# Editing a minibinder against a DUF523 protein

The target is a DUF523 domain-containing protein from Methanocella sp. CWC-04, and the sequence used may be just one domain of it. The site spans several of its strands and the helices beside them, where a 73-residue minibinder pairs backbone to backbone with the target.

Target sequence: MSSRLFSYLLENGVGIIQLPCPETTANGLIRWPMGRQQYDNTFYRKHCKEIMQPEIDLVEEFVSRHYQPVCFLAVEGSPNCGLSWGSHRTDRRGFEIIEVRELESACEVRSSGINVEILAEELRKRGIYIPFMEVPIKAPKDSDREASFFRELRHLLGDHRGDTVPLASGAAETS

Starting binder: KRKIFIISDSFKIGDLPNALGRRIIIDEDGEWRLYLEIYIYDKEKKKIVIENYSLLADKVKDFFSEILLRLKN

Co-folded model of the target and the binder:
Amino acid sequence: MSSRLFSYLLENGVGIIQLPCPETTANGLIRWPMGRQQYDNTFYRKHCKEIMQPEIDLVEEFVSRHYQPVCFLAVEGSPNCGLSWGSHRTDRRGFEIIEVRELESACEVRSSGINVEILAEELRKRGIYIPFMEVPIKAPKDSDREASFFRELRHLLGDHRGDTVPLASGAAETS
Amino acid sequence: KRKIFIISDSFKIGDLPNALGRRIIIDEDGEWRLYLEIYIYDKEKKKIVIENYSLLADKVKDFFSEILLRLKN
Repeated sequence: MSSRLFSYLLENGVGIIQLPCPETTANGLIRWPMGRQQYDNTFYRKHCKEIMQPEIDLVEEFVSRHYQPVCFLAVEGSPNCGLSWGSHRTDRRGFEIIEVRELESACEVRSSGINVEILAEELRKRGIYIPFMEVPIKAPKDSDREASFFRELRHLLGDHRGDTVPLASGAAETS
Repeated sequence: KRKIFIISDSFKIGDLPNALGRRIIIDEDGEWRLYLEIYIYDKEKKKIVIENYSLLADKVKDFFSEILLRLKN
């Protein structure tokens, strides 16, 4: 998935700005693997907001140099960077997880990641409105999920190569 | 206008299993440049070090091959 995605972006002349890791910059390299619930607090949210400012400043500098920010790519299943779902860890206290009753089935819970929520808010405050798309990193190669993602990506970028008029190229098969 | 995407820190840089990093890939004056900041676990020092690179796009394949050899140990 990732190598196909980055090759596609480069072929379409699309540049990339990758964000810094909020977990490493908050907790260092030696840390617990944690879920969204453990990151959902005022201190961590403040941290995410702080590390995003230089990144959004950089985006604004690119805009001043005639680049256009087009999209943010999230990663499915990340407690910080997921868009539609992320991993949750059971709260070690146990009895305080009453608002999220998906303990067994919801080590993965439908929610935006903490860092994604902060990024969306901080971009909005600066008047930057771009779509957020979630990359189905866990989708099998050649799956319907992978095909659907690239179809949306091509549509976002106005790329007609995969949508070649059905002369004999079979453009209709990419749905 | 030249387009850019903002991407999550969770995307891997090639097959660098021990690194988290960031990439800035832009077209400057008709040449694609990769600005790369890689967090690499140094087994001898037992800590993360940060390495910064600036590459023309046609050198990227060779660069990742070389980096992967350094990090397989």

All structures and binding effects here are model predictions, so experiments might show otherwise. Every edit is to the binder, and each variant is compared with the parent, the best design so far.

## Ile7Trp

Ile7, on the binder's first strand, touches target Phe6, Ile16, Gln18 and Leu73. What does Ile7Trp do to binding?

Prediction: Nothing notable; binding holds steady.

The larger ring reaches target Ser2 and Leu5 but leaves Gln18, and nearby loop contacts shift. Gains and losses may cancel. The parent stays.

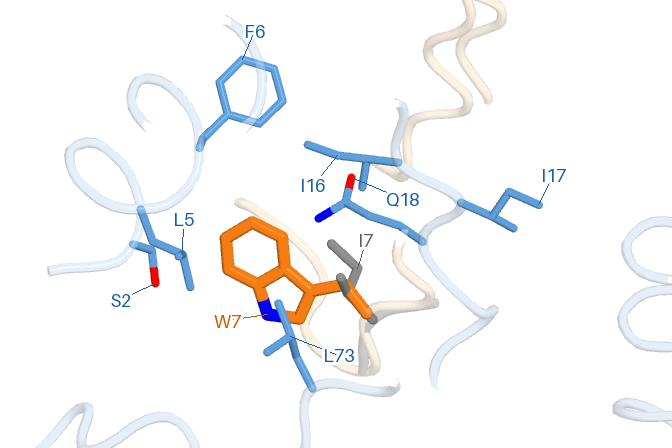
Ile7Trp near target Ser2, Leu5, Phe6 and Leu73, with the old side chain gray, the new one orange and target residues blue. Dashes in these pictures mark polar contacts in a single prediction; the text goes by what most predictions agree on, which may be fewer bonds.

## Arg22Glu

Arg22, on the second strand, forms a salt bridge with target Glu55 and a hydrogen bond to the backbone of target Gln18. What is the expected affinity change for Arg22Glu?

Prediction: A decrease.

The variant cannot be placed reliably, but putting a negative charge opposite Glu55 plausibly turns attraction into repulsion. The edit is dropped.

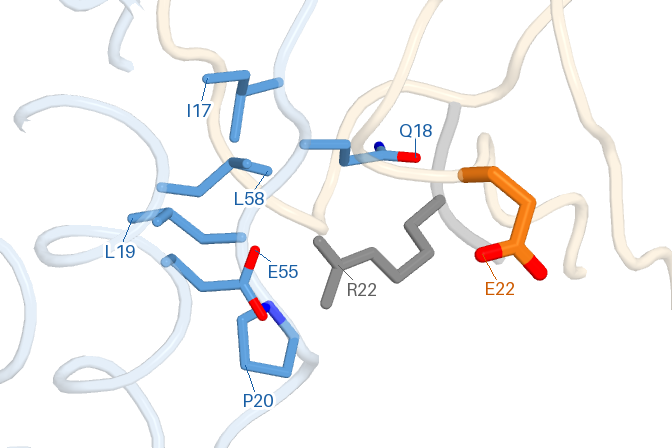
Arg22Glu with target Gln18, Pro20 and Glu55.

## Ile7Trp and Ile25Leu

Ile7 again starts against target Phe6, Ile16, Gln18 and Leu73, while Ile25, on the second strand, touches target Leu10. Does this variant gain or lose affinity?

Prediction: It gains affinity.

Trp7 reaches target Ser2 and Leu5 as before, and Leu25 adds target Phe6. Since Trp7 alone is neutral, leucine's different branching probably helps it fit this helix, by itself or together with the tryptophan. Both edits enter the parent.

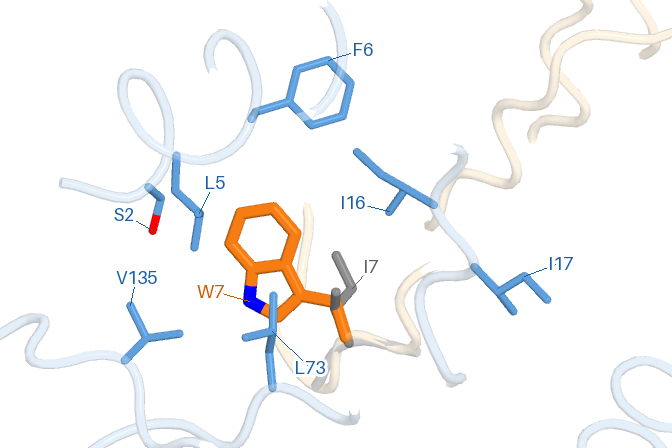
Ile7Trp with target Leu5, Phe6, Ile16 and Leu73.

## Lys3Leu and Asn18Gln

Lys3, on the first strand, touches target Val14 and Val70 and hydrogen-bonds to the backbone of target Leu157. Asn18, in a loop, grazes target Leu29. Any binding penalty from Lys3Leu with Asn18Gln?

Prediction: Yes, a large one.

The binding geometry becomes uncertain. Leucine cannot make lysine's side-chain hydrogen bond, which may matter, but neither edit is tested alone. Both are discarded.

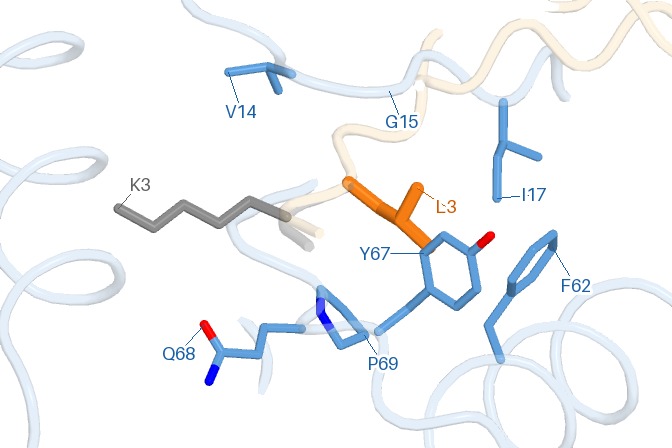
Lys3Leu with target Val14, Gly15 and Tyr67.

## Ile6Ala, Asp9His and Ile24Trp

Ile6, on the first strand, sits against target Leu19, Val59 and Phe72. Loop residue Asp9 hydrogen-bonds to target Ser2 and Gln18, and Ile24, on the second strand, touches target Ile17. True or false: these edits change binding very little.

Prediction: False; binding deteriorates sharply.

No dependable complex emerges. Alanine could leave a cavity, histidine could disturb the polar contacts, and tryptophan could crowd Ile17. The blame cannot be divided, and the parent stands.

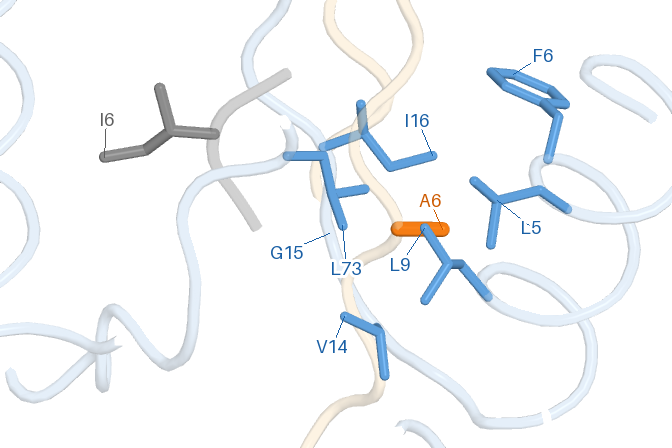
Ile6Ala, with the variant laid onto the earlier design's pose, and target Leu5, Phe6, Ile16 and Leu73.

## Lys3Arg, Ile4Arg and Leu25Ser

Lys3 touches target Val14 and Val70, its neighbor Ile4 nestles against target Phe62, Tyr67 and Pro69, and Leu25 meets target Phe6 and Leu10. What happens to binding in this variant?

Prediction: It likely goes down steeply.

The model finds no convincing placement. Two greasy contacts now fall to charged or polar side chains, a likely cost, though Lys3Arg may also contribute. None is kept.

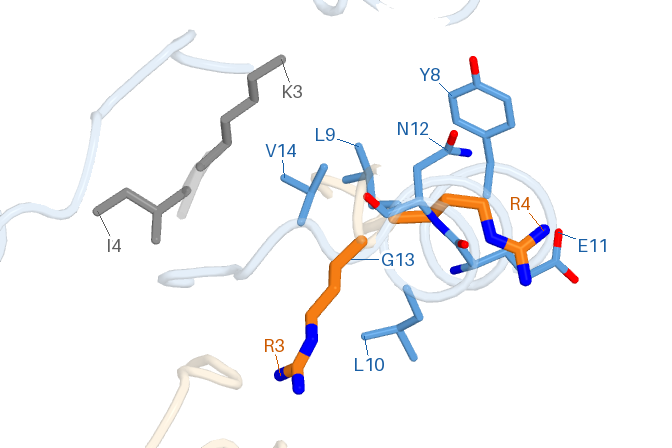
Ile4Arg and Lys3Arg, with the variant laid onto the earlier design's pose, and target Leu9, Leu10 and Val14.

## Lys3Thr and Phe5Tyr

Lys3 lies against target Val14 and Val70. On the same strand, Phe5 fills a pocket lined by target Leu9, Val14, Val70, Leu73, Leu153 and Leu157. What do Lys3Thr and Phe5Tyr do to binding?

Prediction: They weaken it greatly.

The pose is unreliable. Tyrosine's hydroxyl may be costly to bury in so oily a pocket, and threonine lacks lysine's reach. Either could be responsible, and both are dropped.

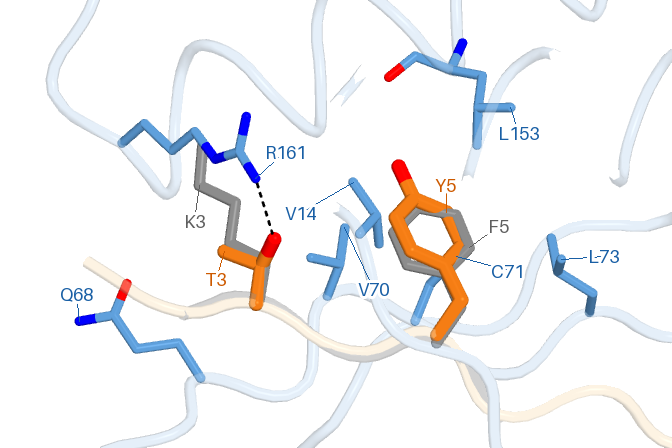
Phe5Tyr and Lys3Thr with target Val14, Val70, Leu73 and Leu153.

## Arg22Asn and Leu25Asn

Arg22 pairs with target Glu55, and Leu25 covers target Phe6 and Leu10. What is the expected affinity change with asparagine at both?

Prediction: A large decrease.

The variant has no trustworthy placement. Short, neutral asparagine can neither form the salt bridge nor offer much hydrophobic surface, so both edits may hurt. The parent is unchanged.

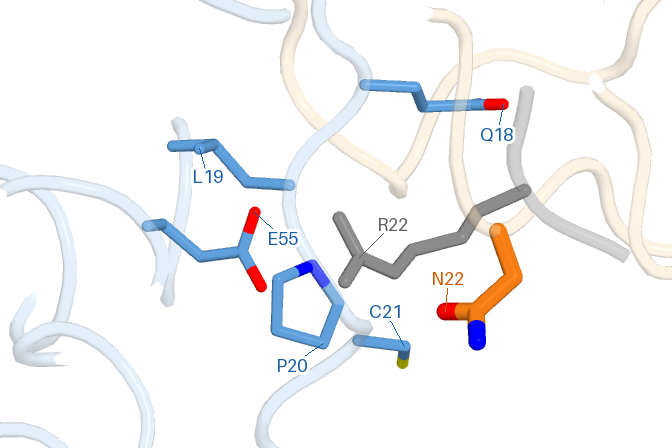
Arg22Asn with target Gln18, Pro20 and Glu55.

## Ile4Leu, Ala19Ile and Ile38Leu

Ile4 touches target Gly15, Phe62, Tyr67 and Pro69. Ala19, on the second strand, brushes target Leu29, and Ile38, on the third, has no lasting target contact. Does this variant gain or lose affinity?

Prediction: It gains affinity.

Leu4 keeps the old contacts and adds target Ile16, Ile17 and Val59, while Ile19 and Leu38 make no consistent contact. Fuller packing at position 4 is a plausible explanation, but the edits are not separated. All three carry forward.

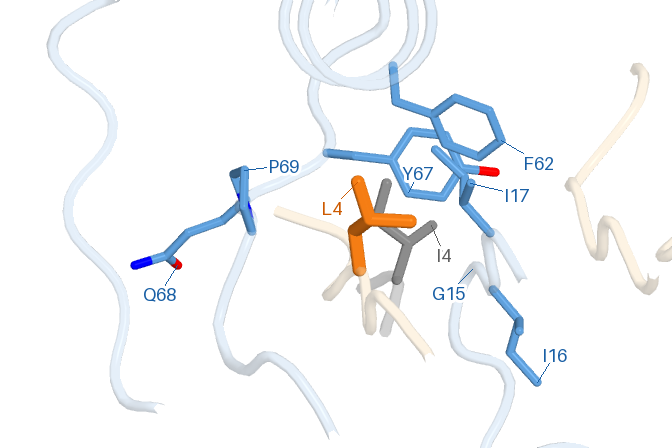
Ile4Leu with target Ile16, Ile17, Phe62 and Tyr67.

## Arg23Met

Arg23, on the second strand, lies against target Phe6 and hydrogen-bonds to target Gln18 through both side chain and backbone. Any binding penalty from Arg23Met?

Prediction: None, and no bonus either.

Methionine preserves the packing and backbone pairing, which suggests the charge is dispensable here. The parent keeps Arg23.

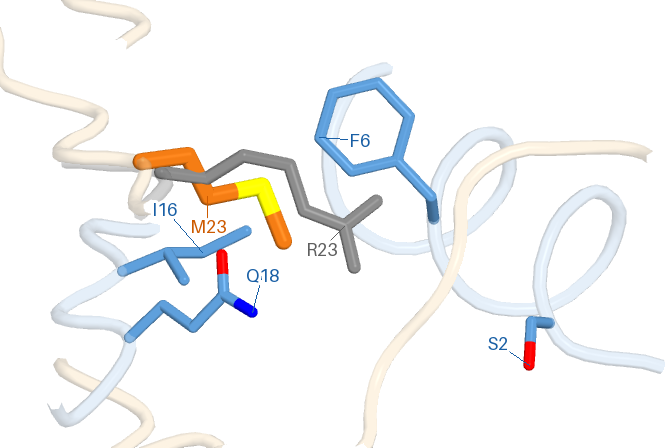
Arg23Met with target Phe6 and Gln18.

## Phe63Val

Phe63 belongs to the binder's helix and has no stable contact with the target. True or false: Phe63Val changes binding very little.

Prediction: False; binding deteriorates badly.

Valine makes no steady contact either, so the interface does not explain this. The smaller residue, which is also a poorer helix former, may undermine the binder's own fold. Phe63 stays.

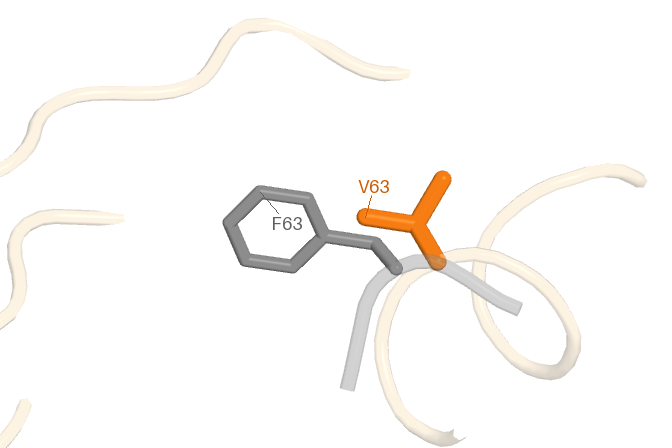
Phe63Val, with no target residue close enough to be drawn.

## Arg2Lys

Arg2, on the first strand, pairs its backbone with target His66 and Gln68 and leans on target Tyr67. What happens to binding with Arg2Lys?

Prediction: It likely stays put.

Lysine retains all these contacts, as might be expected of another long, positive side chain. The parent keeps Arg2.

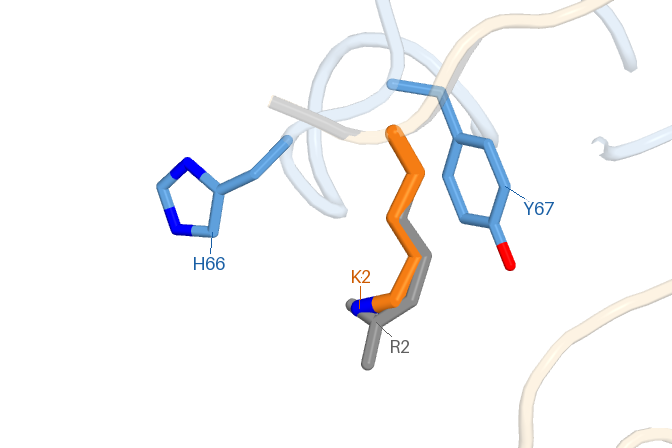
Arg2Lys with target His66 and Tyr67.

## Ala57Glu

Ala57, in the binder's helix, only skims target Leu10. What does Ala57Glu do to binding?

Prediction: It weakens binding.

Glutamate makes fuller contact with Leu10, but pressing a charged group against a hydrophobic residue probably costs more than the contact earns. The edit is dropped.

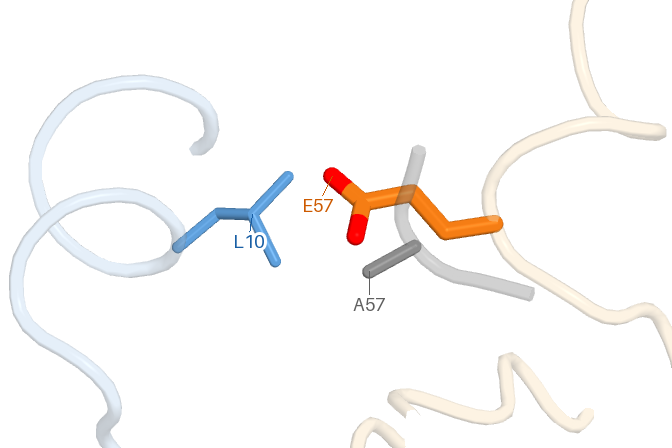
Ala57Glu with target Leu10.

## Ser10Gly, Glu31Lys and Phe63Val

Loop residue Ser10 lightly touches target Gln18 and Cys21. Neither Glu31, on the third strand, nor Phe63 holds a target contact. What is the expected affinity change for this variant?

Prediction: A large decrease.

The binder's placement is in doubt. Phe63Val causes a large predicted loss by itself, so this says little about the other two edits. None is kept.

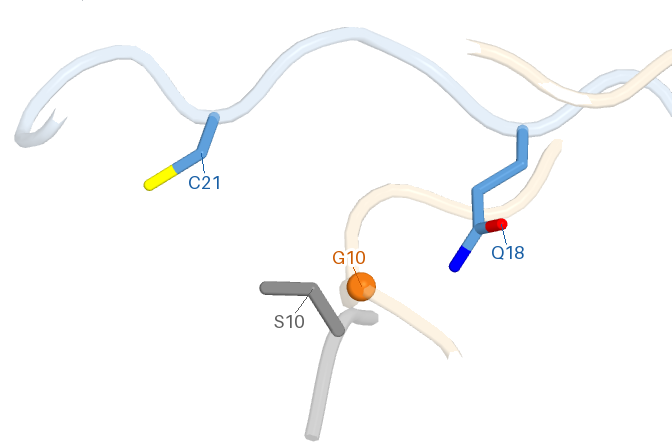
Ser10Gly with target Gln18 and Cys21.

## Phe11Gly

In the current parent, loop residue Phe11 makes only glancing contact with target Ser2. Does Phe11Gly gain or lose affinity?

Prediction: It gains affinity.

Glycine itself only grazes target Gln18, but the backbones of binder Leu20 and Gly21 now hydrogen-bond to that residue. Removing an underused ring may let the neighboring chain settle closer. The edit is kept.

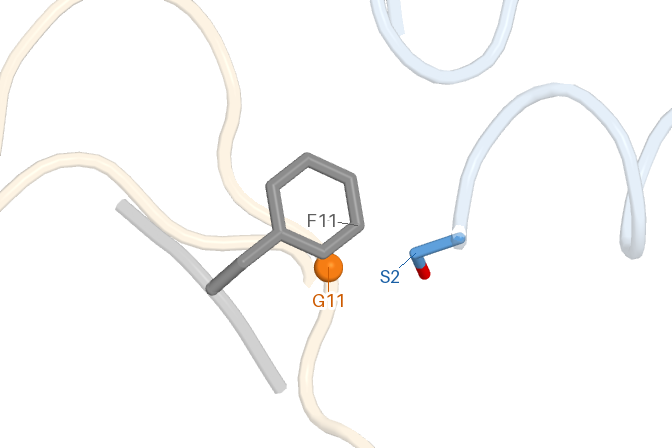
Phe11Gly with target Ser2.

## The best design

The best design carries Ile4Leu, Ile7Trp, Phe11Gly, Ala19Ile, Ile25Leu and Ile38Leu. Its interface is modelled with confidence, and it is predicted to bind far better than the starting binder.

Final binder: KRKLFIWSDSGKIGDLPNILGRRILIDEDGEWRLYLELYIYDKEKKKIVIENYSLLADKVKDFFSEILLRLKN

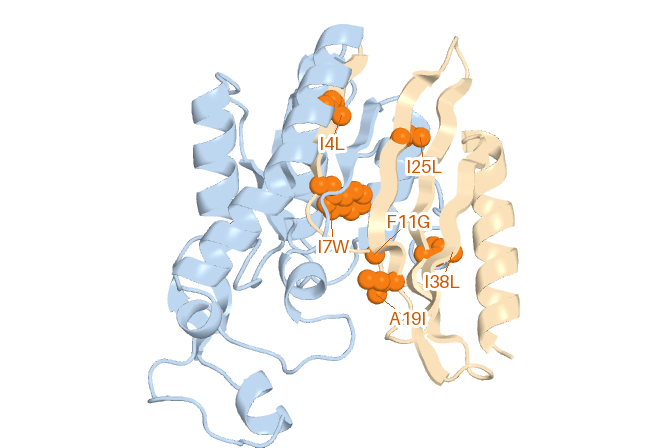
The final complex, with the target pale blue, the binder pale orange and side chains that differ from the start as orange spheres.

## What this target wants

The predictions favor two binder strands that pair with the target's backbone and present hydrophobic side chains. On the first, Leu4 sits among target Ile17, Val59 and Phe62, Phe5 fills the leucine- and valine-lined pocket, and Ile6 meets target Leu19 and Phe72. Position 7 accepts isoleucine or tryptophan. On the second, the favored residues are Ile24 against target Ile17, Leu25 against target Leu10, and a positive Arg22 opposite target Glu55.

Position 2 tolerates lysine, position 23 tolerates methionine, and position 11 does better as glycine than as phenylalanine. Lys3 looks worth keeping, since every variant replacing it fares far worse, though always alongside other edits.

The predictions argue against a negative charge at 22 or 57 and against shrinking Phe63 to valine, even though it lies away from the interface. With less certainty, because the edits come in groups, they also disfavor polar side chains at 4, 5 and 25 and a small one at 6.